# Editing a helical minibinder against an Immunity protein 35 domain

A phenylalanine lies on a β-strand of the target, an Immunity protein 35 domain-containing protein from Actinomycetes, among valines and leucines bordered by acidic side chains. A 79-residue minibinder is set against this surface.

Target sequence: MAAERYRADSENGDHVADPSARTLTRLIATLDLADNTFVVIQPDDEDPDWFTSVVLLDPHTYEVERRDQRTSEHGKATMTNPATIAHDLTTWMTSRDLPDQPPRPTHFQNTP

Starting binder: MTKRQRIRKIAKKFARKMRKRVENGDFKDLSKEELYELFQKEAAEALGDVDDDTTKRRLQIMFSAIARQLLAYAKRLRQ

This is the structural model for those sequences.
């Protein structure tokens, strides 16, 4: 059995190993204000160096959080499109595999 | 029951319990340190008799994410 590099875990307990952008889009699009409001994505590691999460705040609005201990990046963004969010997350996640990844302060704001 | 199904069930139960307590106002007068300690106590209780290290580790990561999201939610409710 191949080891997973990444995991996505939802509030409702769903777990997906090595999620694709399409799978992340589905996970985000199916978030629900009643009982499944967030998904967390992180490496499959006992002491992960980074994580990201997507929380549904209202029917059309998501809060996306990113944290990477290696770069001290910690930021949040409000976004509205599950496919765009999933694409951004996939790009950010795969950049974590690079040995010297510089911070990318895009539409995310650093939080204390 | 599979390990995946067990993880899903435990995580969902913890999230539902803690969300309901936040909505009931059970944590509103607590300091950040008291909230952290309470969430750690609840996480330990939810892990209860889980003795599989892989399952325990997966749940601890999930509980940390749940706590973070529920603290943010509690702050929104107070405003």
């Amino acid at each position: 059995m191949a080891a997973e590099r990444y995991r996505a875990d939802s509030e409702n307990g769903d777990h997906v190993a090595d999620p694709s952008a399409r799978t992340l889009t589905r996970l985000i699009a199916t978030l629900d204000l009643a009982d499944n409001t967030f998904v967390v994505i992180q490496p499959d590691d006992e002491d992960p160096d980074w994580f990201t999460s997507v929380v549904l705040l209202d029917p059309h609005t998501y809060e996306v959080e990113r944290r990477d201990q290696r770069t001290s990046e910690h930021g949040k963004a409000t976004m509205t499109n599950p496919a765009t969010i999933a694409h951004d997350l996939t790009t950010w996640m795969t950049s974590r595999d690079l040995p010297d990844q510089p911070p990318r302060p895009t539409h995310f704001q650093n939080t204390p | 029951m599979t390990k995946r199904q067990r993880i899903r069930k435990i995580a969902k139960k913890f999230a539902r319990k803690m969300r309901k307590r936040v909505e009931n106002g059970d944590f509103k007068d607590l300091s950040k340190e008291e909230l952290y300690e309470l969430f750690q106590k609840e996480a330990a209780e939810a892990l209860g008799d889980v003795d599989d290290d892989t399952t325990k580790r997966r749940l601890q990561i999930m509980f940390s994410a749940i706590a973070r999201q529920l603290l943010a939610y509690a702050k929104r409710l107070r405003q």

Structures and outcomes alike come from a predictive model, with no assay behind them. Initially, the binder's helix 3 crosses that phenylalanine, target Phe38, and nearby Val40, while helix 1 lies along target residues 11 to 15. Each step edits the parent sequence, the best binder so far, and is compared with it.

## R58P and R76K

The first step, R58P with R76K in helix 3, underperforms in silico and is dropped. In the parent sequence, Arg58 forms a salt bridge with target Glu4 and rests against the like-charged Arg7, while Arg76 only grazes target Leu57. The variant has no reliable pose, though proline cannot form that bridge and may disturb the helix.

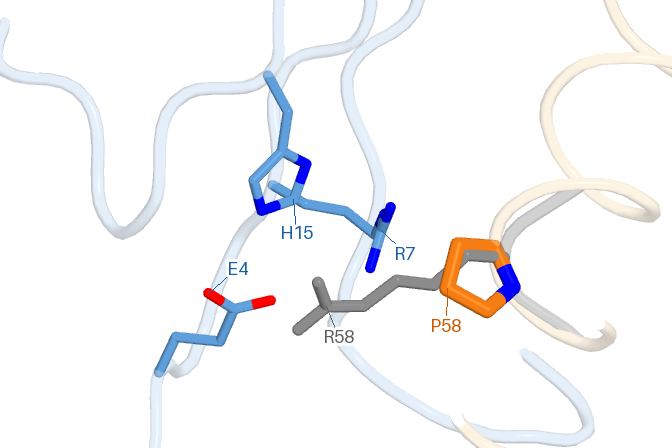
R58P overlaid on the earlier pose, with the old side chain gray, the new one orange and target Glu4, Arg7 and His15 blue. Dashes in these pictures mark polar contacts in a single prediction; some don't hold up in repeat predictions, and the text doesn't count them.

## R58K and A65K

R58K and A65K are predicted to diminish binding sharply. Lysine preserves the charge at 58, but at 65 it puts a long, charged chain where alanine meets target Val40. That mismatch is a plausible cause, although the model cannot place this variant with confidence.

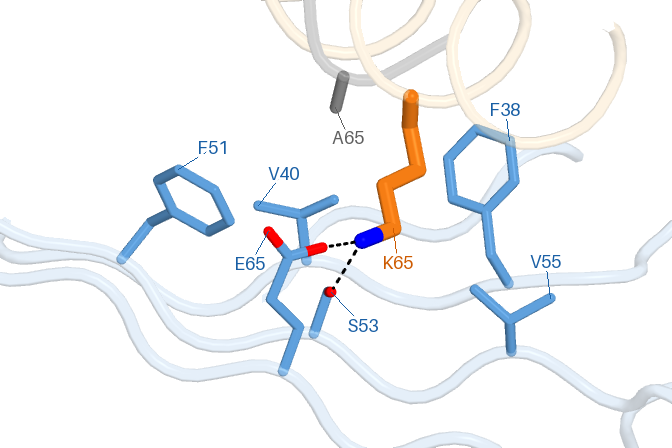
A65K near target Phe38, Val40 and Phe51.

## K12Y and M62E

With K12Y in helix 1 and M62E in helix 3, predicted affinity is far lower. Lys12 originally lies against target Asn12, and Met62 against target Asp9. No dependable pose emerges, but a glutamate beside that aspartate could be repelled.

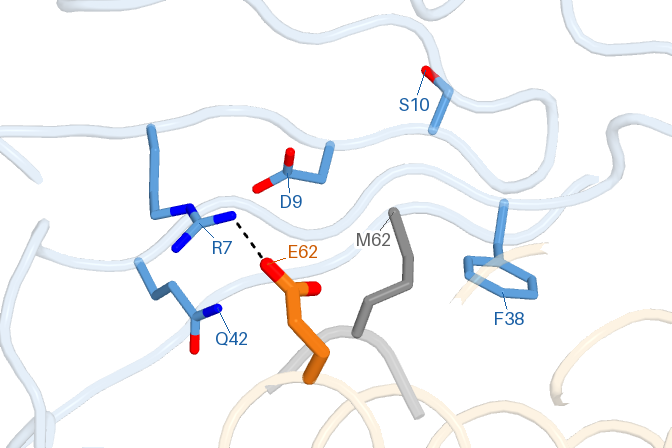
M62E near target Arg7, Asp9 and Phe38.

## R68N and Q69V

R68N with Q69V underperforms in silico. The edits remove Arg68, which contacts target Phe51 and pairs with target Glu65, and Gln69, which touches target Phe38. The new contacts are uncertain; both replacements are shorter and less suited to a helix, so either could contribute.

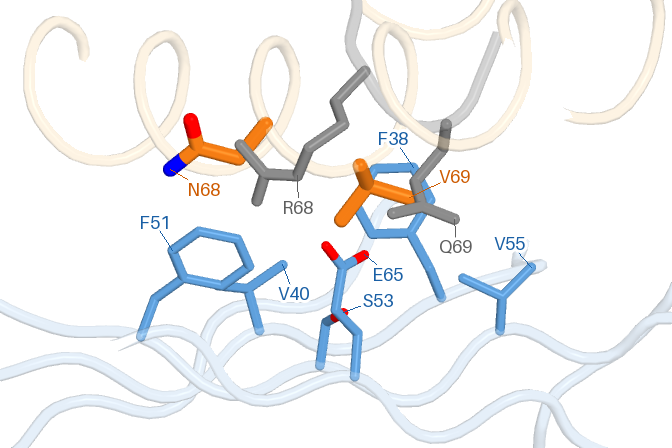
Q69V and R68N near target Phe38, Phe51 and Glu65.

## R57Y and A65S

For R57Y and A65S, the prediction is a large loss of binding. Tyrosine cannot reproduce the salt bridge from Arg57 to target Glu46, and serine brings a hydroxyl to the nonpolar contact with target Val40. These explanations are tentative because the pose is unresolved, and the starting binder remains the parent sequence.

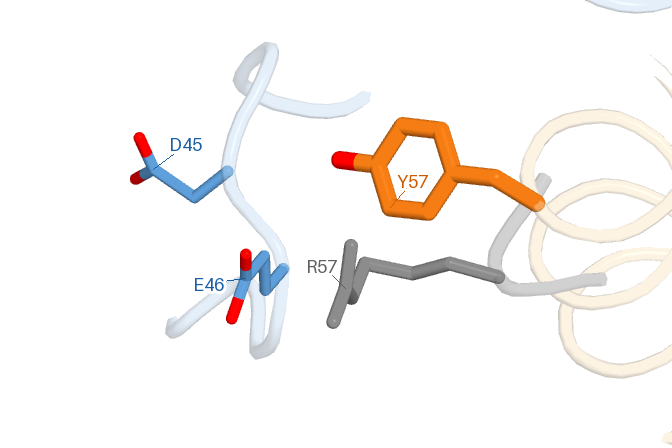
R57Y beside target Asp45 and Glu46.

## I7T and Q69F

I7T with Q69F outperforms the parent sequence by a wide margin in silico, and both edits are carried forward. Position 7 in helix 1 has no stable target contact before or after. Whereas Gln69 touches target Phe38, Phe69 settles against target Leu33 and Thr37, where a broad ring can plausibly cover nonpolar surface.

The binder also shifts. Its Arg19 and Thr54 gain hydrogen bonds to the backbone of target Ala34 and Glu46, respectively, while Ala15, Arg57 and Met62 give up their earlier packing. The ring is the likelier driver, but it is not tested alone.

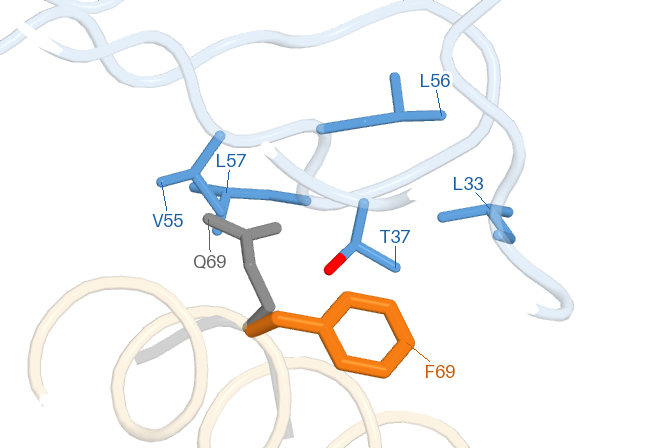
Q69F near target Leu33, Thr37 and Val55, with the old binder overlaid on the new pose.

## R8Q and R58Q

R8Q and R58Q are predicted to boost binding and join the parent sequence. Gln58 keeps the arginine's hydrogen bond to target Gln42 and gives up one to the Asp45 backbone, but it no longer holds a positive charge beside target Arg7. Relief of that repulsion may help. In helix 1, Gln8 bonds to the backbone of target Ser10, replacing the arginine's contacts with Asn12 and Gly13.

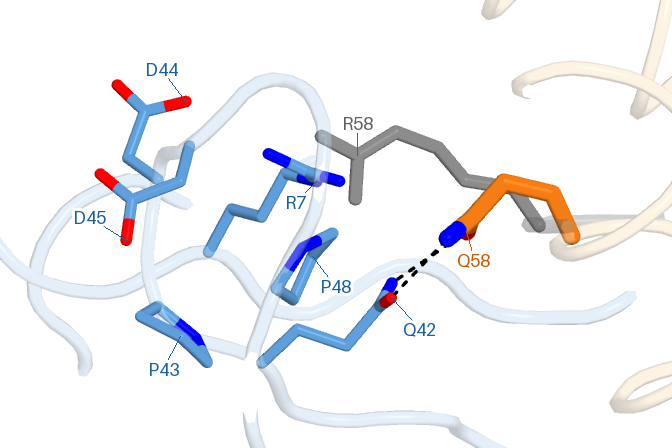
R58Q near target Arg7, Gln42 and Asp45.

## R4L and A65P

R4L with A65P leaves predicted affinity essentially unchanged and is not retained. Leu4 in helix 1 still touches target Asp9 but loses His15. Pro65 keeps the alanine's contact in this pose, target Phe38, and adds Ser53 and Val55. The extra packing may offset proline's usual cost in a helix.

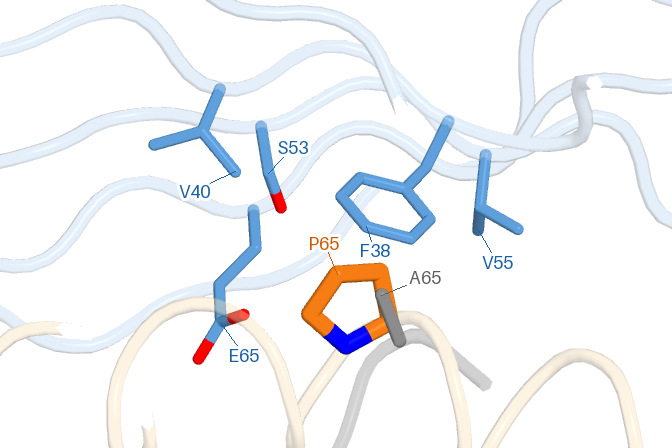
A65P near target Phe38, Ser53 and Val55.

## I61V and F69L

After I61V and F69L, predicted affinity is much lower, so the parent sequence stands. Val61 still meets target Val40 and Phe51, as isoleucine does, whereas Leu69 keeps target Thr37 but loses Leu33. This suggests that the ring's reach matters, although the smaller valine may also pack less snugly.

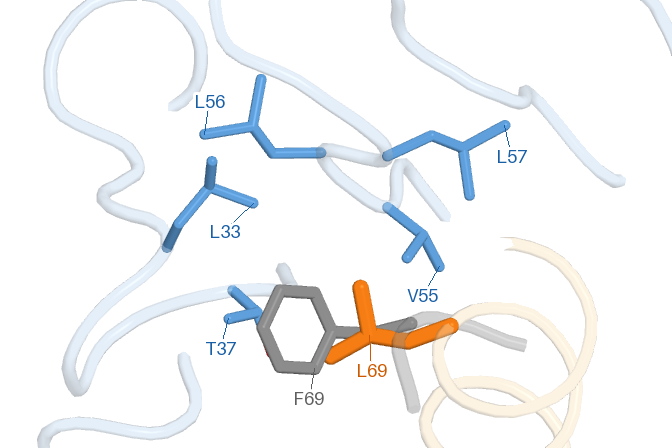
F69L near target Leu33 and Thr37.

## Q40A and R68L

Q40A and R68L perform on a par with the parent sequence in silico and are set aside. Position 40 in helix 2 stays clear of the target. Arg68 forms salt bridges with target Glu63 and Glu65 but sits near the positive Lys76; leucine exchanges all this for contact with target Val55. Nonpolar packing and reduced repulsion may compensate for the lost bridges.

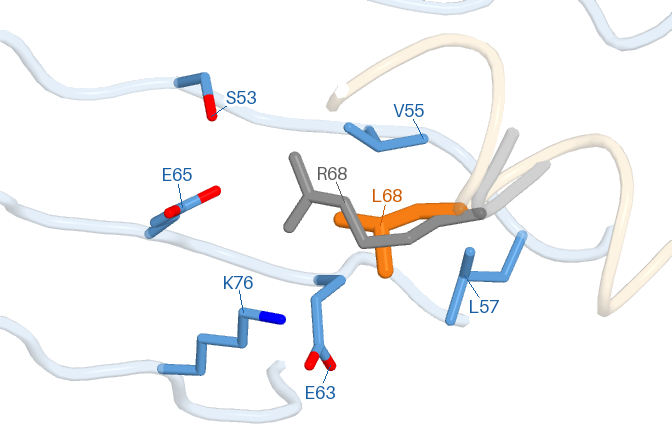
R68L near target Val55, Glu63, Glu65 and Lys76.

## Q8N and T54V

Predicted binding holds steady with Q8N and T54V, and neither is kept. Asn8 preserves the bond to the backbone of target Ser10 and adds one to that of Glu11. In helix 3, Val54 touches target Glu46, like the threonine, and also Asp47. The added contacts bring no evident net benefit.

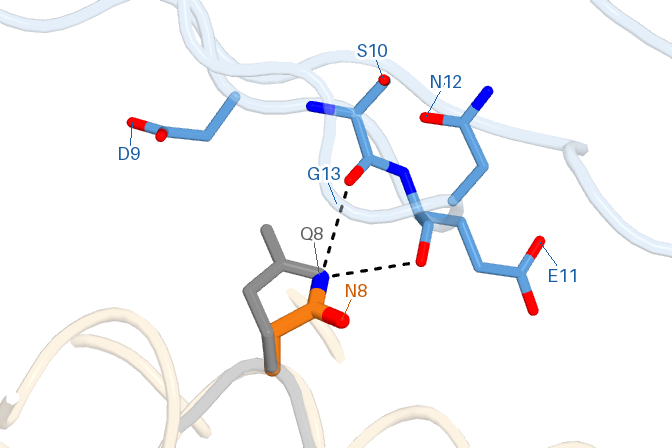
Q8N beside target Ser10, Glu11 and Asn12.

## T54A and Q58M

T54A with Q58M makes no appreciable difference in silico, leaving the parent sequence in place. Ala54 largely withdraws from target Glu46. Met58 trades the hydrogen bond to target Gln42 for packing against Asp9 and Val40, suggesting that another long, uncharged side chain can serve here.

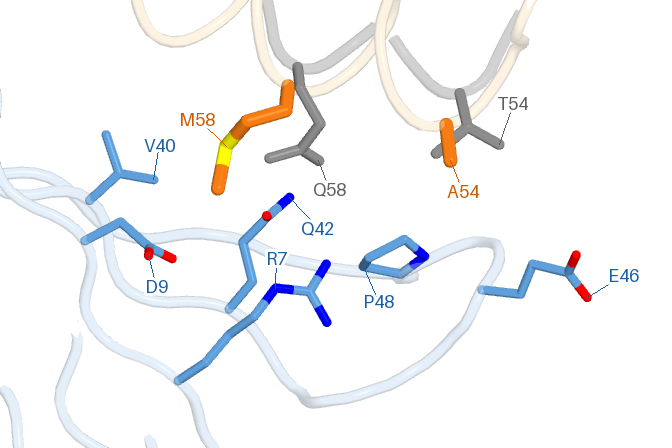
Q58M and T54A near target Asp9, Val40, Gln42 and Glu46.

## A11L and K20R

A11L and K20R, both in helix 1, outperform the parent sequence in silico and are adopted. Ala11 has no lasting target contact, but leucine reaches target Glu11 and Phe38, probably helping to bury the ring. Position 20 stays off the interface with either side chain, making leucine the likelier contributor. The gain comes despite lost contacts from binder Lys3, Lys12 and Thr54.

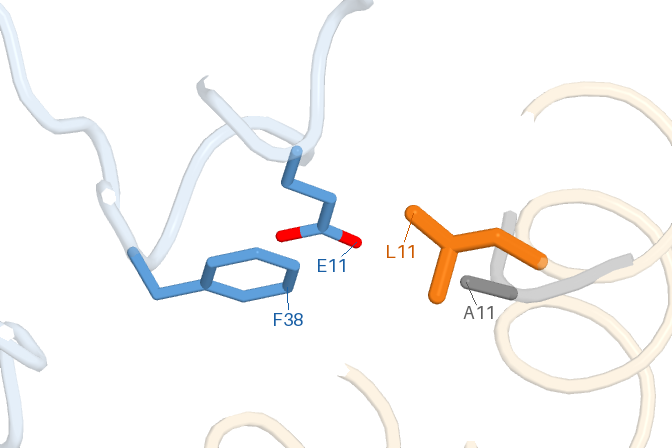
A11L beside target Glu11 and Phe38.

## D29S and D51K

With D29S and D51K, predicted affinity is about the same, and the edits are discarded. Both positions lie in binder loops and make no steady target contact before or after. Binder Thr54 regains its bond to the backbone of target Glu46, without apparent effect.

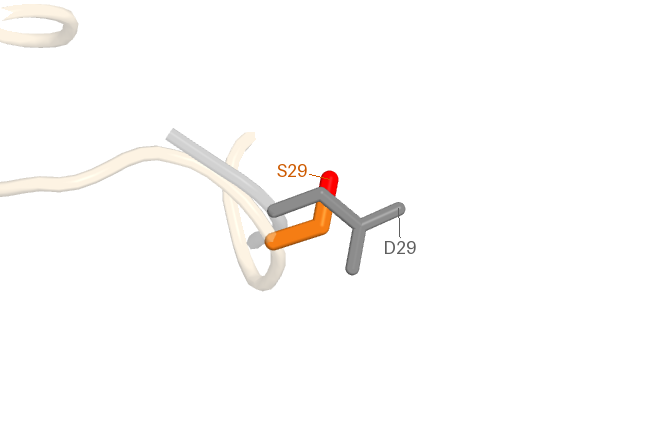
D29S, with no target residue close enough to draw.

## Q40R and T54A

Q40R and T54A match the parent sequence in silico and are not carried forward. Arginine at 40 stays away from the target, just as glutamine does. Threonine and alanine at 54 both merely brush target Glu46, so there appears to be little to lose.

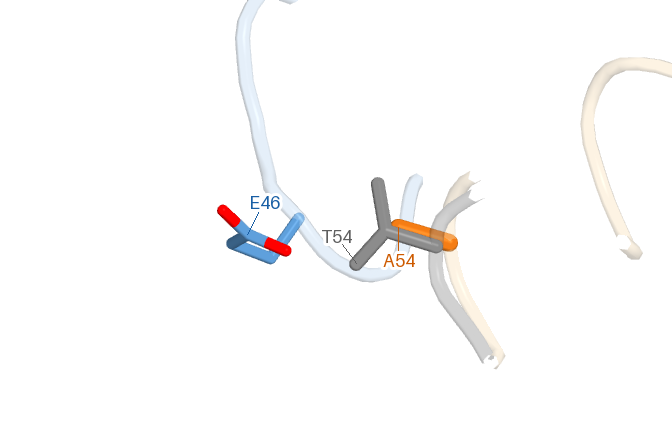
T54A near target Glu46.

## D26E and D51K

D26E with D51K is predicted to leave binding as it is, and the parent sequence stays. Neither the longer acid at 26 nor the reversed charge at 51 brings these loop positions into regular contact with the target.

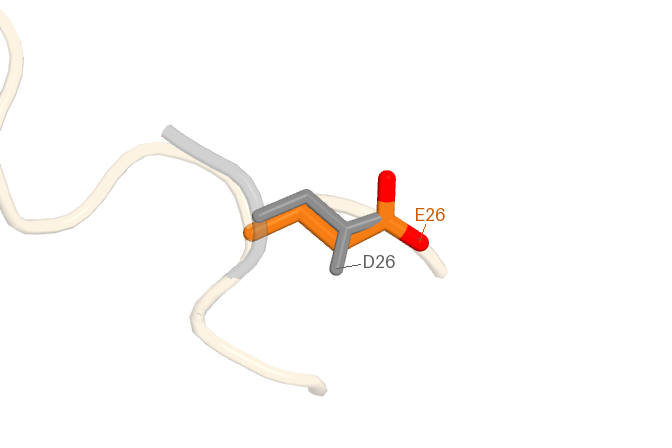
D26E, with no target residue near enough to show.

## F27L and Y73L

F27L and Y73L have a neutral outcome in silico and are left behind. Leucine replaces a ring in a loop and another in helix 3. Neither position engages the target before or after, which may explain why these rings are dispensable.

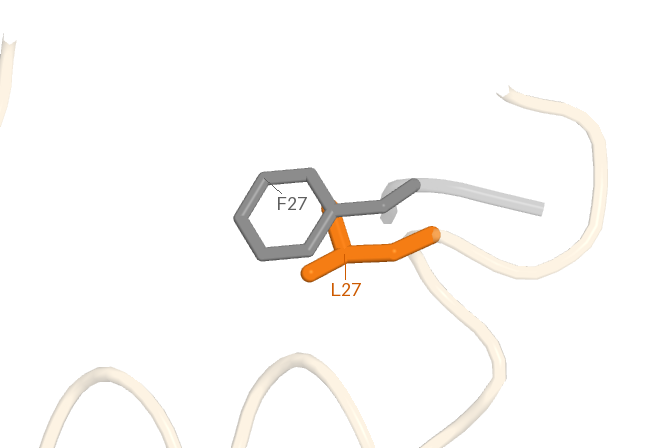
F27L, with no target residue within drawing range.

## Q8T and R68Y

Q8T together with R68Y is predicted to diminish binding and is rejected. In the current parent sequence, Gln8 bonds to the backbone of target Glu11 and touches Gly13; threonine retains only the Gly13 contact. Tyr68 lies against target Val55, Glu63 and Glu65 but forfeits the salt bridge to Glu63. Since leucine at 68 is tolerated in an earlier step, the lost bond at 8 or the bulk of tyrosine may matter more than the lost charge.

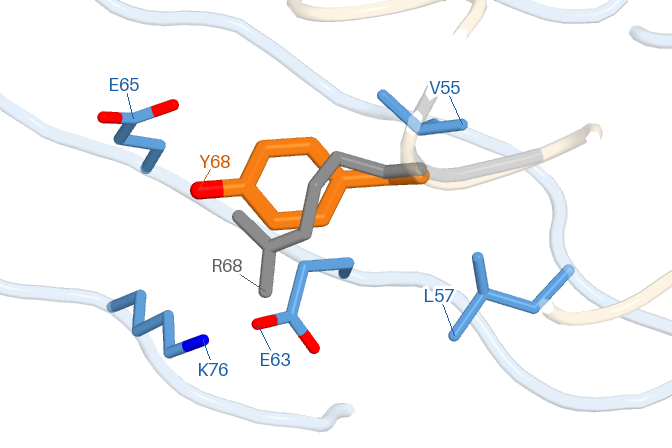
R68Y near target Val55, Glu63 and Glu65.

## L11W and Q58S

L11W with Q58S underperforms in silico, so the parent sequence is retained. Trp11 keeps the leucine's contacts with target Glu11 and Phe38, adding packing on Asp9 and a bond to the Glu11 backbone. Ser58 loses the hydrogen bond to target Gln42 and scarcely reaches it. Serine may be too short, or tryptophan may crowd helix 1, where binder Gln8 switches backbone partners.

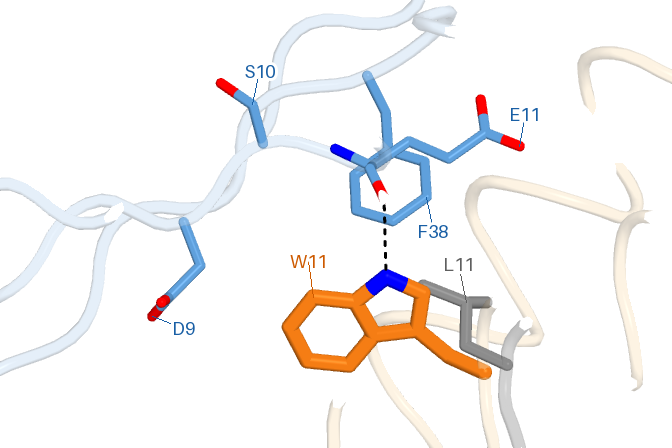
L11W beside target Asp9, Glu11 and Phe38.

## The resulting design

The best design carries I7T, R8Q, A11L, K20R, R58Q and Q69F. It far outperforms the starting binder in silico, and its interface is predicted with confidence.

Final binder: MTKRQRTQKILKKFARKMRRRVENGDFKDLSKEELYELFQKEAAEALGDVDDDTTKRQLQIMFSAIARFLLAYAKRLRQ

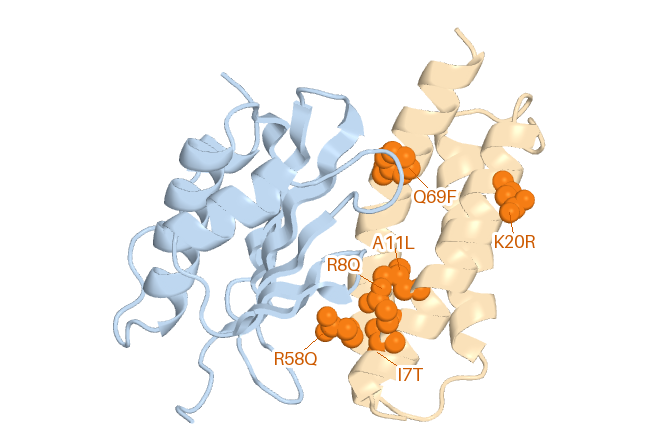
The final complex, with the target pale blue, the binder pale orange and the side chains that differ from the start as orange spheres.

## What this target wants from a binder

The predictions favor nonpolar cover for target Phe38, supplied by binder Leu11, Met62, Ala65 and Ile66. They also favor an aromatic ring at 69 reaching target Leu33 and Thr37, with Ile61 over target Val40 and Phe51. Position 65 appears to suit a compact, nonpolar residue, and position 58 a long, uncharged one beside target Arg7 and Gln42.

Polar contacts frame this center. An amide at binder position 8 bonds to the target backbone, Arg4 meets target His15, and Arg19 and Arg76 bond to the backbone at target Leu33–Ala34 and Leu57, respectively. Binder Arg57 pairs with target Asp47 and Arg68 with target Glu63, although leucine is tolerated at 68. Position 54 and the tested positions away from the interface offer latitude.

The predictions argue against lysine or serine at 65, an acid at 62, valine or leucine at 69, and proline, serine or a positive charge at 58. Tryptophan at 11, threonine at 8 and tyrosine at 57 or 68 also warrant caution. Because every step changes two residues, these preferences remain inferences from paired edits.